Here is a 76-residue minibinder, and here is how it sits on its target, the SCP domain-containing protein of the nematode Panagrellus redivivus. Everything said here about structure and binding, gains and losses alike, is computed; none of it has been measured.

Target: MADFNLEDFRAKMLKDINEIRVIHSAEPLAFDPEINSSAQAWAEKLAAAGKLLHRTDAKYGENLAFTTYIQGFDPVKLWYSEEPKANYTQLGQNANCFHFTQLVWKKSKHIGIGVAKSPNKAGWFIVADFDPPGNVLGTFAANVSPKTT
Starting design: QEIIIEDVQIYKHIPVRQFFFLDPDGQPQMSFDVTRAYIDENGENVASDEDNEKINKLLDEGYEKYEKLVEEKKKQ

Co-folded model of the target and the binder:
Amino acid sequence: MADFNLEDFRAKMLKDINEIRVIHSAEPLAFDPEINSSAQAWAEKLAAAGKLLHRTDAKYGENLAFTTYIQGFDPVKLWYSEEPKANYTQLGQNANCFHFTQLVWKKSKHIGIGVAKSPNKAGWFIVADFDPPGNVLGTFAANVSPKTT
Amino acid sequence: QEIIIEDVQIYKHIPVRQFFFLDPDGQPQMSFDVTRAYIDENGENVASDEDNEKINKLLDEGYEKYEKLVEEKKKQ
Repeated sequence: MADFNLEDFRAKMLKDINEIRVIHSAEPLAFDPEINSSAQAWAEKLAAAGKLLHRTDAKYGENLAFTTYIQGFDPVKLWYSEEPKANYTQLGQNANCFHFTQLVWKKSKHIGIGVAKSPNKAGWFIVADFDPPGNVLGTFAANVSPKTT
Repeated sequence: QEIIIEDVQIYKHIPVRQFFFLDPDGQPQMSFDVTRAYIDENGENVASDEDNEKINKLLDEGYEKYEKLVEEKKKQ
């Protein structure tokens, strides 16, 4: 059983997100130490509660996940799997691809990632927070482009 | 090799996805994600307490199903 490495998990997520962002004409994200710390604290609260809850404030855009299998879990791939559901002429009309739209949101510049093991469920909670937040009503067309390749 | 994907919609604006699968060692596993609701024109998160309760009832039920799958595997 390999030990979980948070920094390796964070680095892989950022790398994969930025590869997707290039395909969708968005500038790369960078980690922000304060957002990383905040996302980690939130992940720890979720893990302690055994619940998936978005933050109550709107400071960050946010993608969440739970898994019992952290070693093989690829949340970026899972979130990007929504891309075929996107109707680029009506992106804000329903939430069926909003993990994807946050990944490629052009105005988002920084990301923080938290991952915490739960004492209540034999599994892990993952938080990805984006600043500025994505998925803002009325601004989808300006912030989400289709694939360039 | 068996992936069971169960997309669950609570409201049109907060879909959830629930997955049950076998890992490479043949052990039952699950994953669950929740799409963030959009941020409205006032900068407010649109998810309600009722939405959160329904989401977490689904997570609890899915986790119980996962536990049953694990226990059934032990009997084999």

The binder lays a strand, residues 29 to 36, along the target's E62 to T68, with M30 and F32 pairing backbone to backbone. The strand before it reaches the target's L78 and E82 through R17 and F19. A long helix sets L59 and Y63 against the target's L52, F66 and K121, and the loop at 38 to 40 meets the target's P133 to L137. Each round asks how a swap compares with the incumbent, the best design so far.

Who can tell me whether R17->I + R36->S + Y38->M + Y63->M is expected to keep, gain or lose binding?

Prediction: likely to lose it, so the incumbent stays. R17 and R36 give up salt bridges to the target's E82 and E62. M38 keeps F98 and L137, while M63 keeps F66 and K121 but drops Y63's bond to the backbone of A122. The lost charge pairs may matter, though four swaps together cannot say which one hurts.

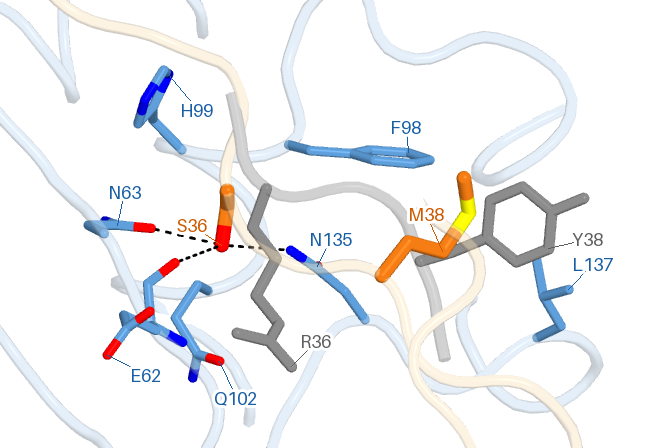
Close-up of R36->S and Y38->M with target residues E62, N63, F98, H99, Q102, N135 and L137; old side chain gray, new one orange, target blue. In every panel, a dashed line is a polar contact in that particular model; the text follows the consensus of the predictions, so the two can differ.

Any binding benefit from S31->I?

Prediction: no benefit, no harm, and the incumbent keeps its serine. S31 touches the target's T67 and F73; I31 touches only F73. Perhaps the larger greasy side chain makes up on F73 what it loses at T67.

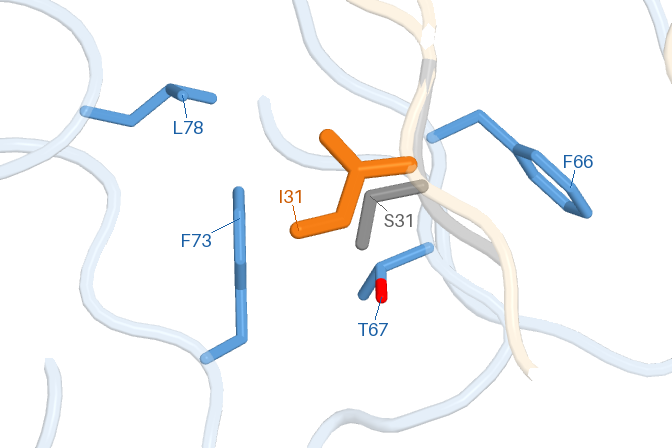
Close-up of S31->I with target residues F66, T67, F73 and L78.

Which better describes R17->Q + D33->L + R36->E + N56->T: a stronger binder than the incumbent, or a weaker one?

Prediction: neither; it binds about equally, and the incumbent stands. Q17 loses the salt bridge to the target's E82 but still bonds to S81 and the backbone of L78. L33 spreads over A65, F73, P75, L78 and W79. E36 sits near the like-charged E62, and T56 loses a bond to the backbone of L52. Gains may be offsetting losses, but the set cannot be untangled.

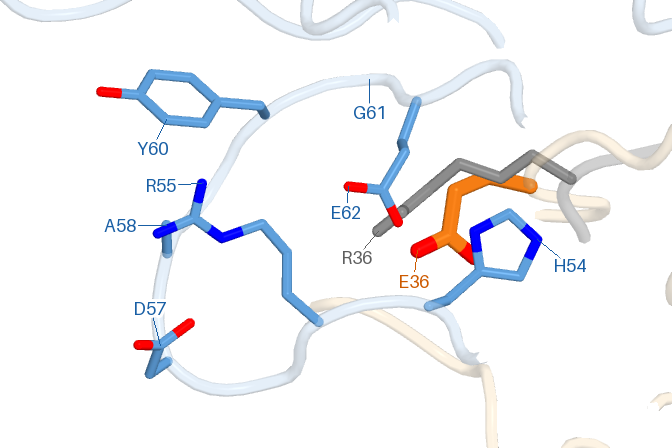
Close-up of R36->E with target residues H54, R55, D57, A58, Y60, G61 and E62.

Does Y63->H disrupt the binder's association with the target?

Prediction: no, association is unaffected, and Y63 stays in the incumbent. H63 still packs on the target's F66 and K121, and its side chain bonds to the backbone of K121 instead of A122. Histidine is also aromatic and polar, which may be why it passes.

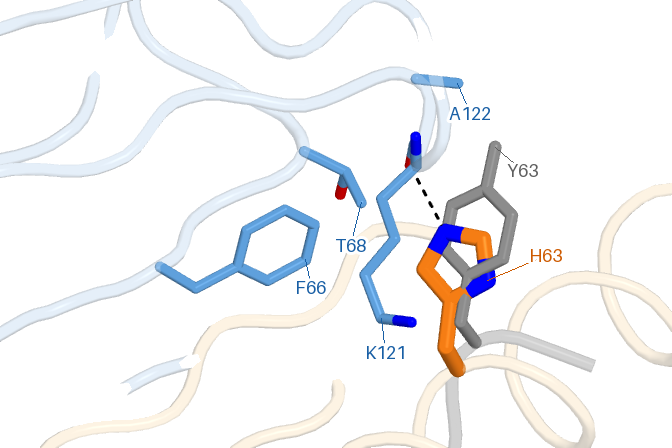
Close-up of Y63->H with target residues F66, T68, K121 and A122.

K12->E + R36->Q + D40->A + Y66->A: keep or toss, binding-wise?

Prediction: toss; binding worsens by a large margin. E12 keeps its backbone pairing with the target's A95, and D40 had little contact to lose. Q36 holds H54 and E62 without the salt bridge, while A66 no longer reaches T68. Shrinking tyrosine to alanine plausibly costs something, but this round does not isolate it. The incumbent is unchanged.

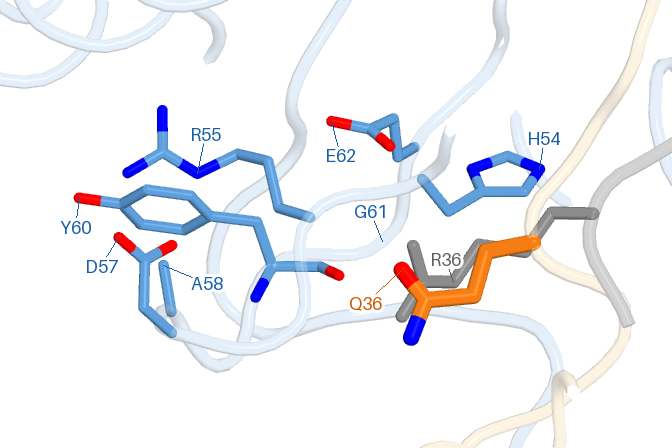
Close-up of R36->Q with target residues H54, R55, D57, A58, Y60, G61 and E62.

I'd be glad to hear whether P15->V is expected to keep, gain or lose binding.

Prediction: likely to gain binding, so this variant becomes the incumbent. Both side chains pack on the target's A95, so the direct contact does not explain the gain. Residue 15 lies in a strand, and valine generally suits strands better than proline; that is an inference. Elsewhere, H13 now meets L137 and V34 meets L64.

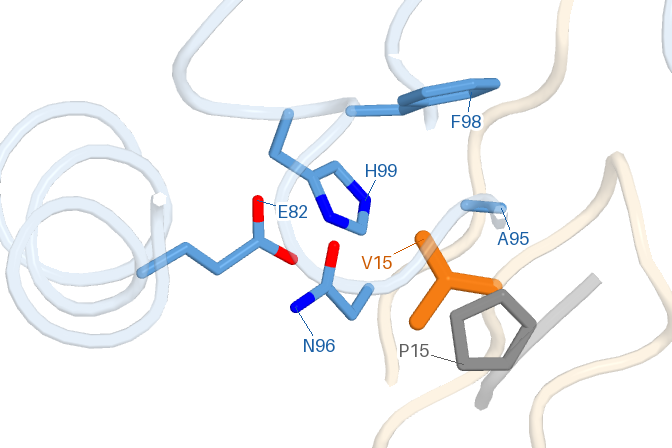
Close-up of P15->V with target residues E82, A95, N96, F98 and H99.

Any binding benefit from R36->K, now on the V15 background?

Prediction: none, and no harm either; R36 remains in the incumbent. Both side chains pack on the target's H54, and the backbone at K36 adds a bond to N135. Nearby, the backbone pairing with L137 passes from I39 to Y38. The position seems tolerant, perhaps because its main contact survives the swap.

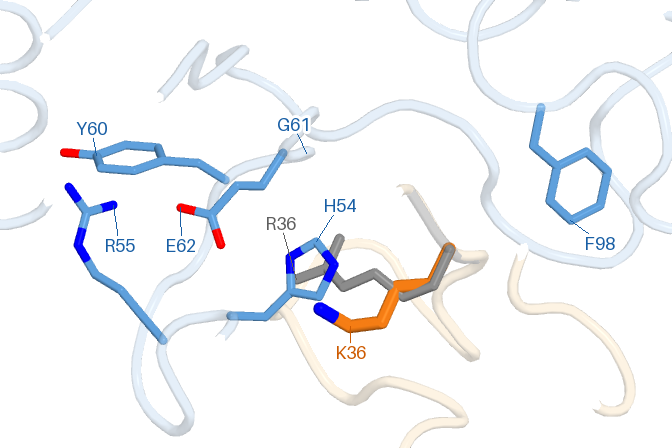
Close-up of R36->K with target residues H54, R55, Y60, G61, E62 and F98.

Is F19->L + V34->D + Y63->E + Y66->V a stronger binder than the incumbent, or a weaker one?

Prediction: a much weaker one, and it is dropped. L19 still meets the target's L78. D34 loses its packing on H54 and L64, though it gains a bond to H54. E63 forms a salt bridge with K121 but leaves F66, and V66 loses T68. A charge at 34 probably suits the greasy L52 and L64 poorly, but the blame is shared among four swaps.

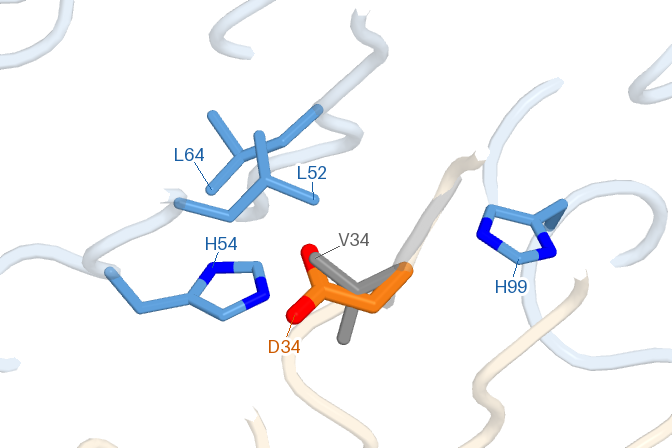
Close-up of V34->D with target residues L52, H54, L64 and H99.

Does V15->F disrupt the binder's association with the target?

Prediction: yes, association is disrupted, and V15 stays. F15 touches the target's N96 as well as A95, so more contact here does not mean better binding. Meanwhile H13 loses L137, and T35 loses its bond to the backbone of E62. Phenylalanine may simply be too bulky for this spot.

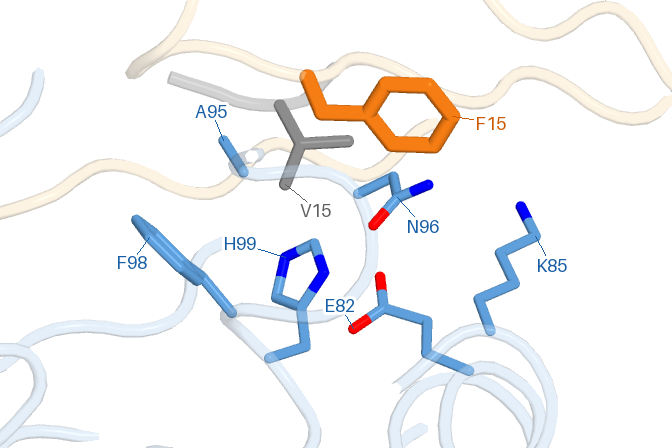
Close-up of V15->F with target residues E82, K85, A95, N96, F98 and H99.

F19->V + M30->D + Y63->E + Y66->M: keep or toss?

Prediction: toss; binding worsens greatly, and the incumbent holds. V19 still reaches the target's L78. D30 keeps its backbone bonds to T68 but loses all packing on F66 and T68. E63 only grazes K121, and M66 makes no steady contact. Aspartate is a poor stand-in for methionine against an aromatic ring, which may be part of the cost.

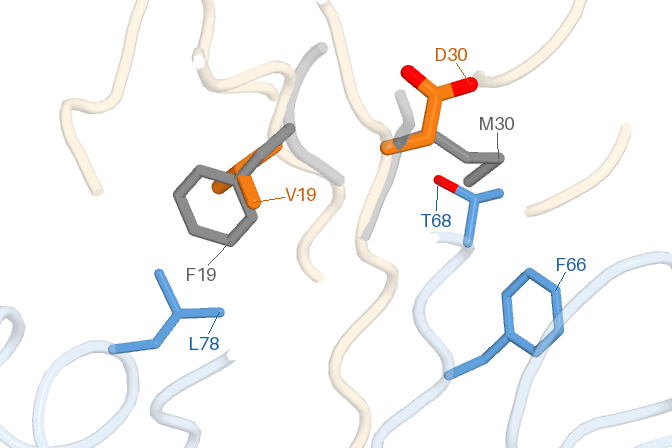
Close-up of M30->D and F19->V with target residues F66, T68 and L78.

Would someone tell me whether I39->L is expected to keep, gain or lose binding?

Prediction: likely to lose binding, so I39 stays. Yet L39 adds packing on the target's P133 and V136 and a backbone pairing with N135, while keeping the one with L137. Its own contacts therefore do not explain the result. Losses appear elsewhere: H13 leaves L137, and T35 gives up its bond to the backbone of E62.

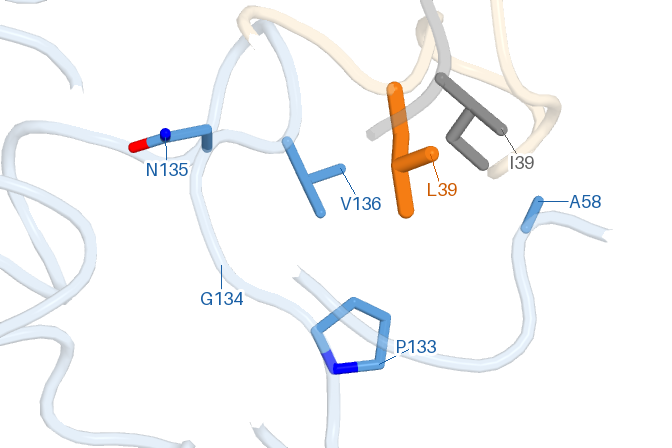
Close-up of I39->L with target residues A58, P133, G134, N135 and V136.

Any binding benefit from Y63->I?

Prediction: none. It's a liability, and the incumbent keeps Y63. I63 still packs on the target's F66 and K121 but cannot make the side-chain bond to the backbone of A122. Isoleucine is neither aromatic nor polar, and histidine, which is both, was tolerated here. That pairing of traits is a reasonable inference for what the site favors.

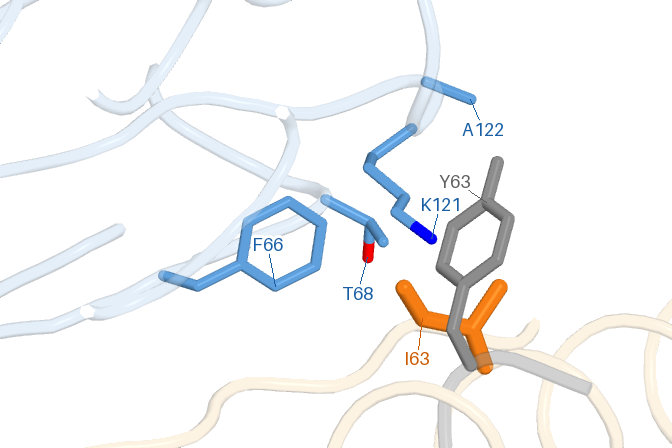
Close-up of Y63->I with target residues F66, T68, K121 and A122.

How would you describe I3->L + Y38->I + N56->Q + Y66->W: stronger than the incumbent, or weaker?

Prediction: neither; it binds equivalently and is not carried forward. Residue 3 has no steady contact before or after. I38 trades the target's K59 and Y60 for A58 and V136, still touching P133. Q56 keeps K51 and bonds to the backbones of G50 and L52. W66 keeps T68 and adds A122. The new side chains largely preserve the old contacts, which may be why little changes.

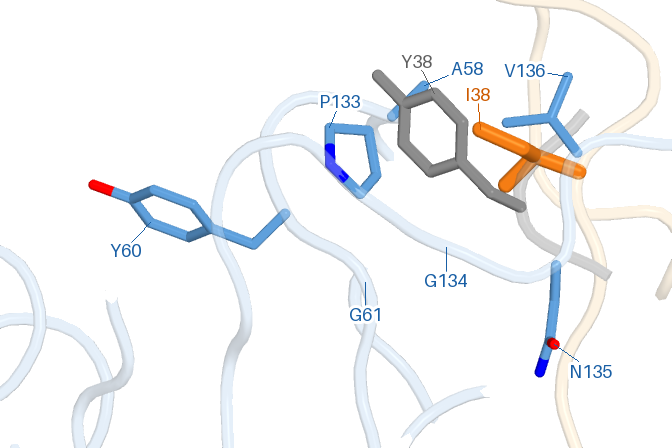
Close-up of Y38->I with target residues A58, Y60, G61, P133, G134, N135 and V136.

Does D40->R disrupt association with the target?

Prediction: no, association is unaffected, and D40 stays in the incumbent. D40 packs on the target's L137, whereas R40 only brushes V136. Y38 takes over I39's backbone pairing with L137, and N56 picks up packing on L52. Residue 40 seems to contribute little, whichever charge it carries.

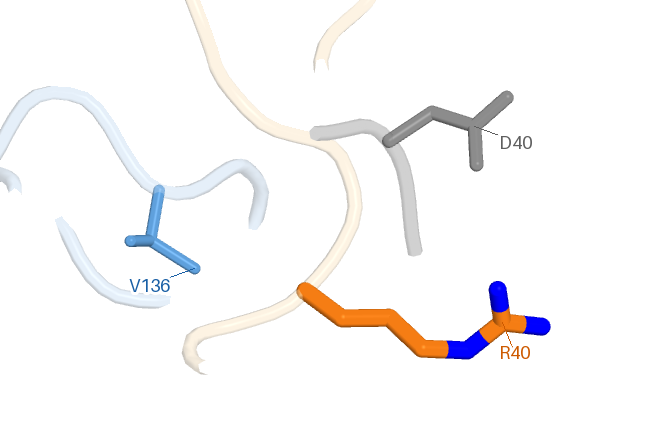
Close-up of D40->R with target residue V136, the old binder laid onto the new pose.

T35->Q + A37->V + Y38->M + Y66->S: keep or toss, binding-wise?

Prediction: toss; binding worsens by a wide margin, and nothing is carried forward. T35 bonds to the target's N63 and to the backbone of E62, and packs on N63, F98 and H99. Q35 turns instead to E82 and N96, keeping only H99. V37 and M38 stay well packed, but S66 loses T68. Glutamine may be too long for threonine's place, though no single swap is isolated.

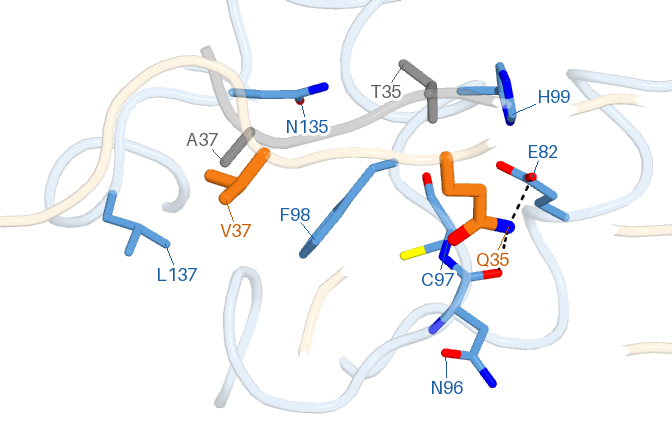
Close-up of T35->Q and A37->V with target residues E82, N96, C97, F98, H99, N135 and L137.

And A37->N by itself: is it expected to keep, gain or lose binding?

Prediction: likely to lose binding, so A37 stays. The alanine packs on the target's F98 and L137; the asparagine makes no steady contact, and H13 lets go of L137 too. Losing that small greasy contact is the likely cost.

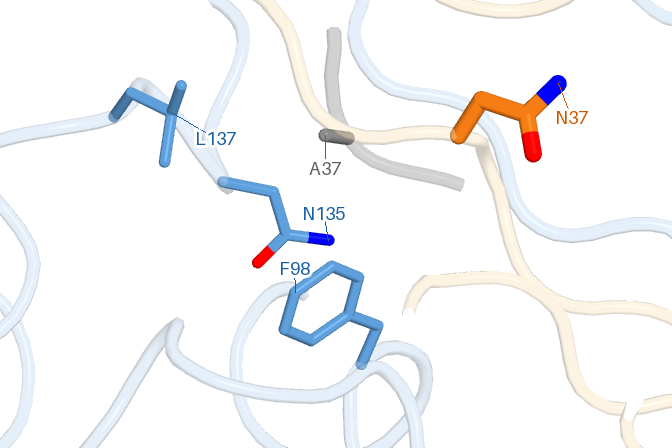
Close-up of A37->N with target residues F98, N135 and L137.

Any benefit from F19->N + Q29->V + N45->L + Y63->R?

Prediction: none. It's a serious liability, and the incumbent stands. N19 barely meets the target's L78, and V29 keeps Y69 but loses its bond to T68. L45 does gain packing on T56, D57 and A58. R63 leaves F66 and lies close to K121, which carries the same charge. That repulsion may contribute, but the swaps come as a set.

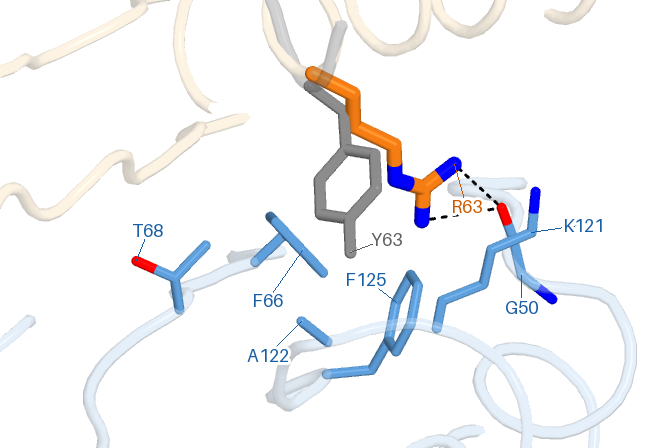
Close-up of Y63->R with target residues G50, F66, T68, K121, A122 and F125.

H13->Y + S31->I + N56->K + L59->F: a stronger binder than the incumbent, or a weaker one?

Prediction: a stronger one, so all four swaps join V15 in the new incumbent. Y13 keeps the target's L137. I31 moves from T67 to F73. K56 gives up K51 and its bond to the backbone of L52, packing on L53 instead. F59 keeps K51, L52 and F66, and trades K121 for F125. An aromatic ring beside F66 and F125 is a plausible source of the gain, but only S31->I has been tried alone, on the starting design, where it was neutral.

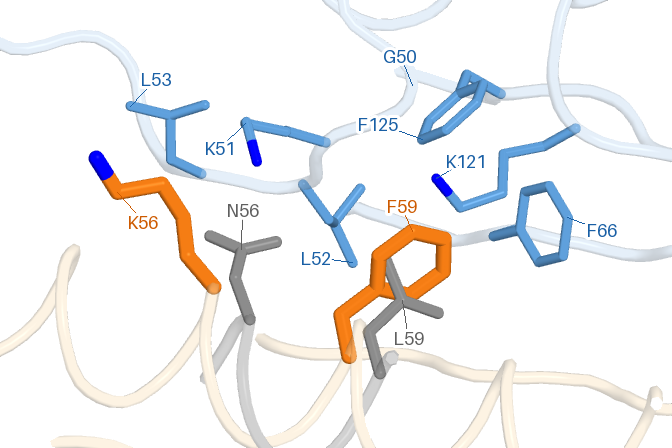
Close-up of L59->F and N56->K with target residues G50, K51, L52, L53, F66, K121 and F125.

Does Y11->F + F21->L + P24->E + A37->P disrupt the association?

Prediction: yes, association is disrupted, and the incumbent stays. F11 loses its backbone pairing with the target's A95. L21 and E24 both lose Y69, and P37 loses F98. All four positions end without steady contact, which probably explains the drop, though not how it divides among them.

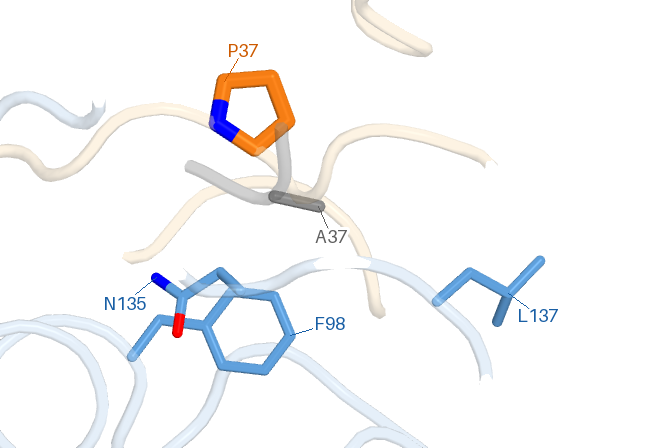
Close-up of A37->P with target residues F98, N135 and L137.

So the overall best is the start plus P15->V, H13->Y, S31->I, N56->K and L59->F, predicted to bind far better than the starting design.

Final design: QEIIIEDVQIYKYIVVRQFFFLDPDGQPQMIFDVTRAYIDENGENVASDEDNEKIKKLFDEGYEKYEKLVEEKKKQ

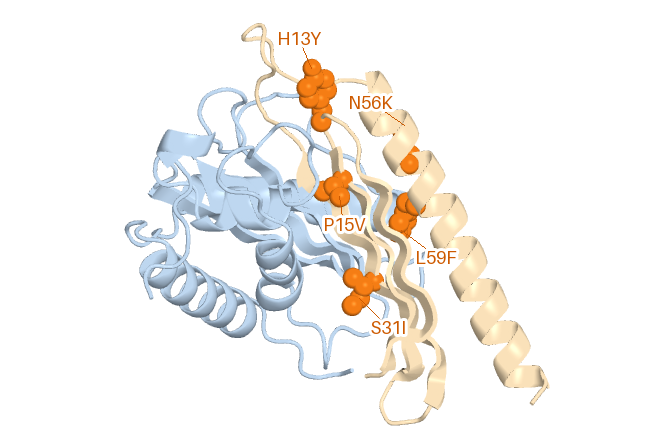
The whole final complex, target pale blue and binder pale orange, with the side chains that differ from the start as orange spheres.

What, then, does this target want from a binder? The predictions favor a strand paired along the target's E62 to T68, with greasy side chains at 30, 32 and 34. Charge at 30 or 34 appears only in sets that fare far worse. Threonine at 35 fits well among E62, N63, F98 and H99.

On the helix, position 63 favors an aromatic ring with a polar group: tyrosine or histidine, but not isoleucine, which loses on its own. Position 59 looks suited to phenylalanine, and 66 to a large aromatic that reaches T68; both readings rest on combined swaps.

At 15, beside A95, valine is favored over both proline and phenylalanine. At 37, keep the small alanine by F98, and at 39 prefer isoleucine to leucine, even though the contacts do not say why. F19 on L78 and R17 by E82 look worth keeping, though neither is tested alone. Positions 36 and 40 tolerate change, so they are places to adjust other properties. Above all, avoid judging a swap by contact count: phenylalanine at 15 and leucine at 39 both touch more of the target and are still predicted to bind worse.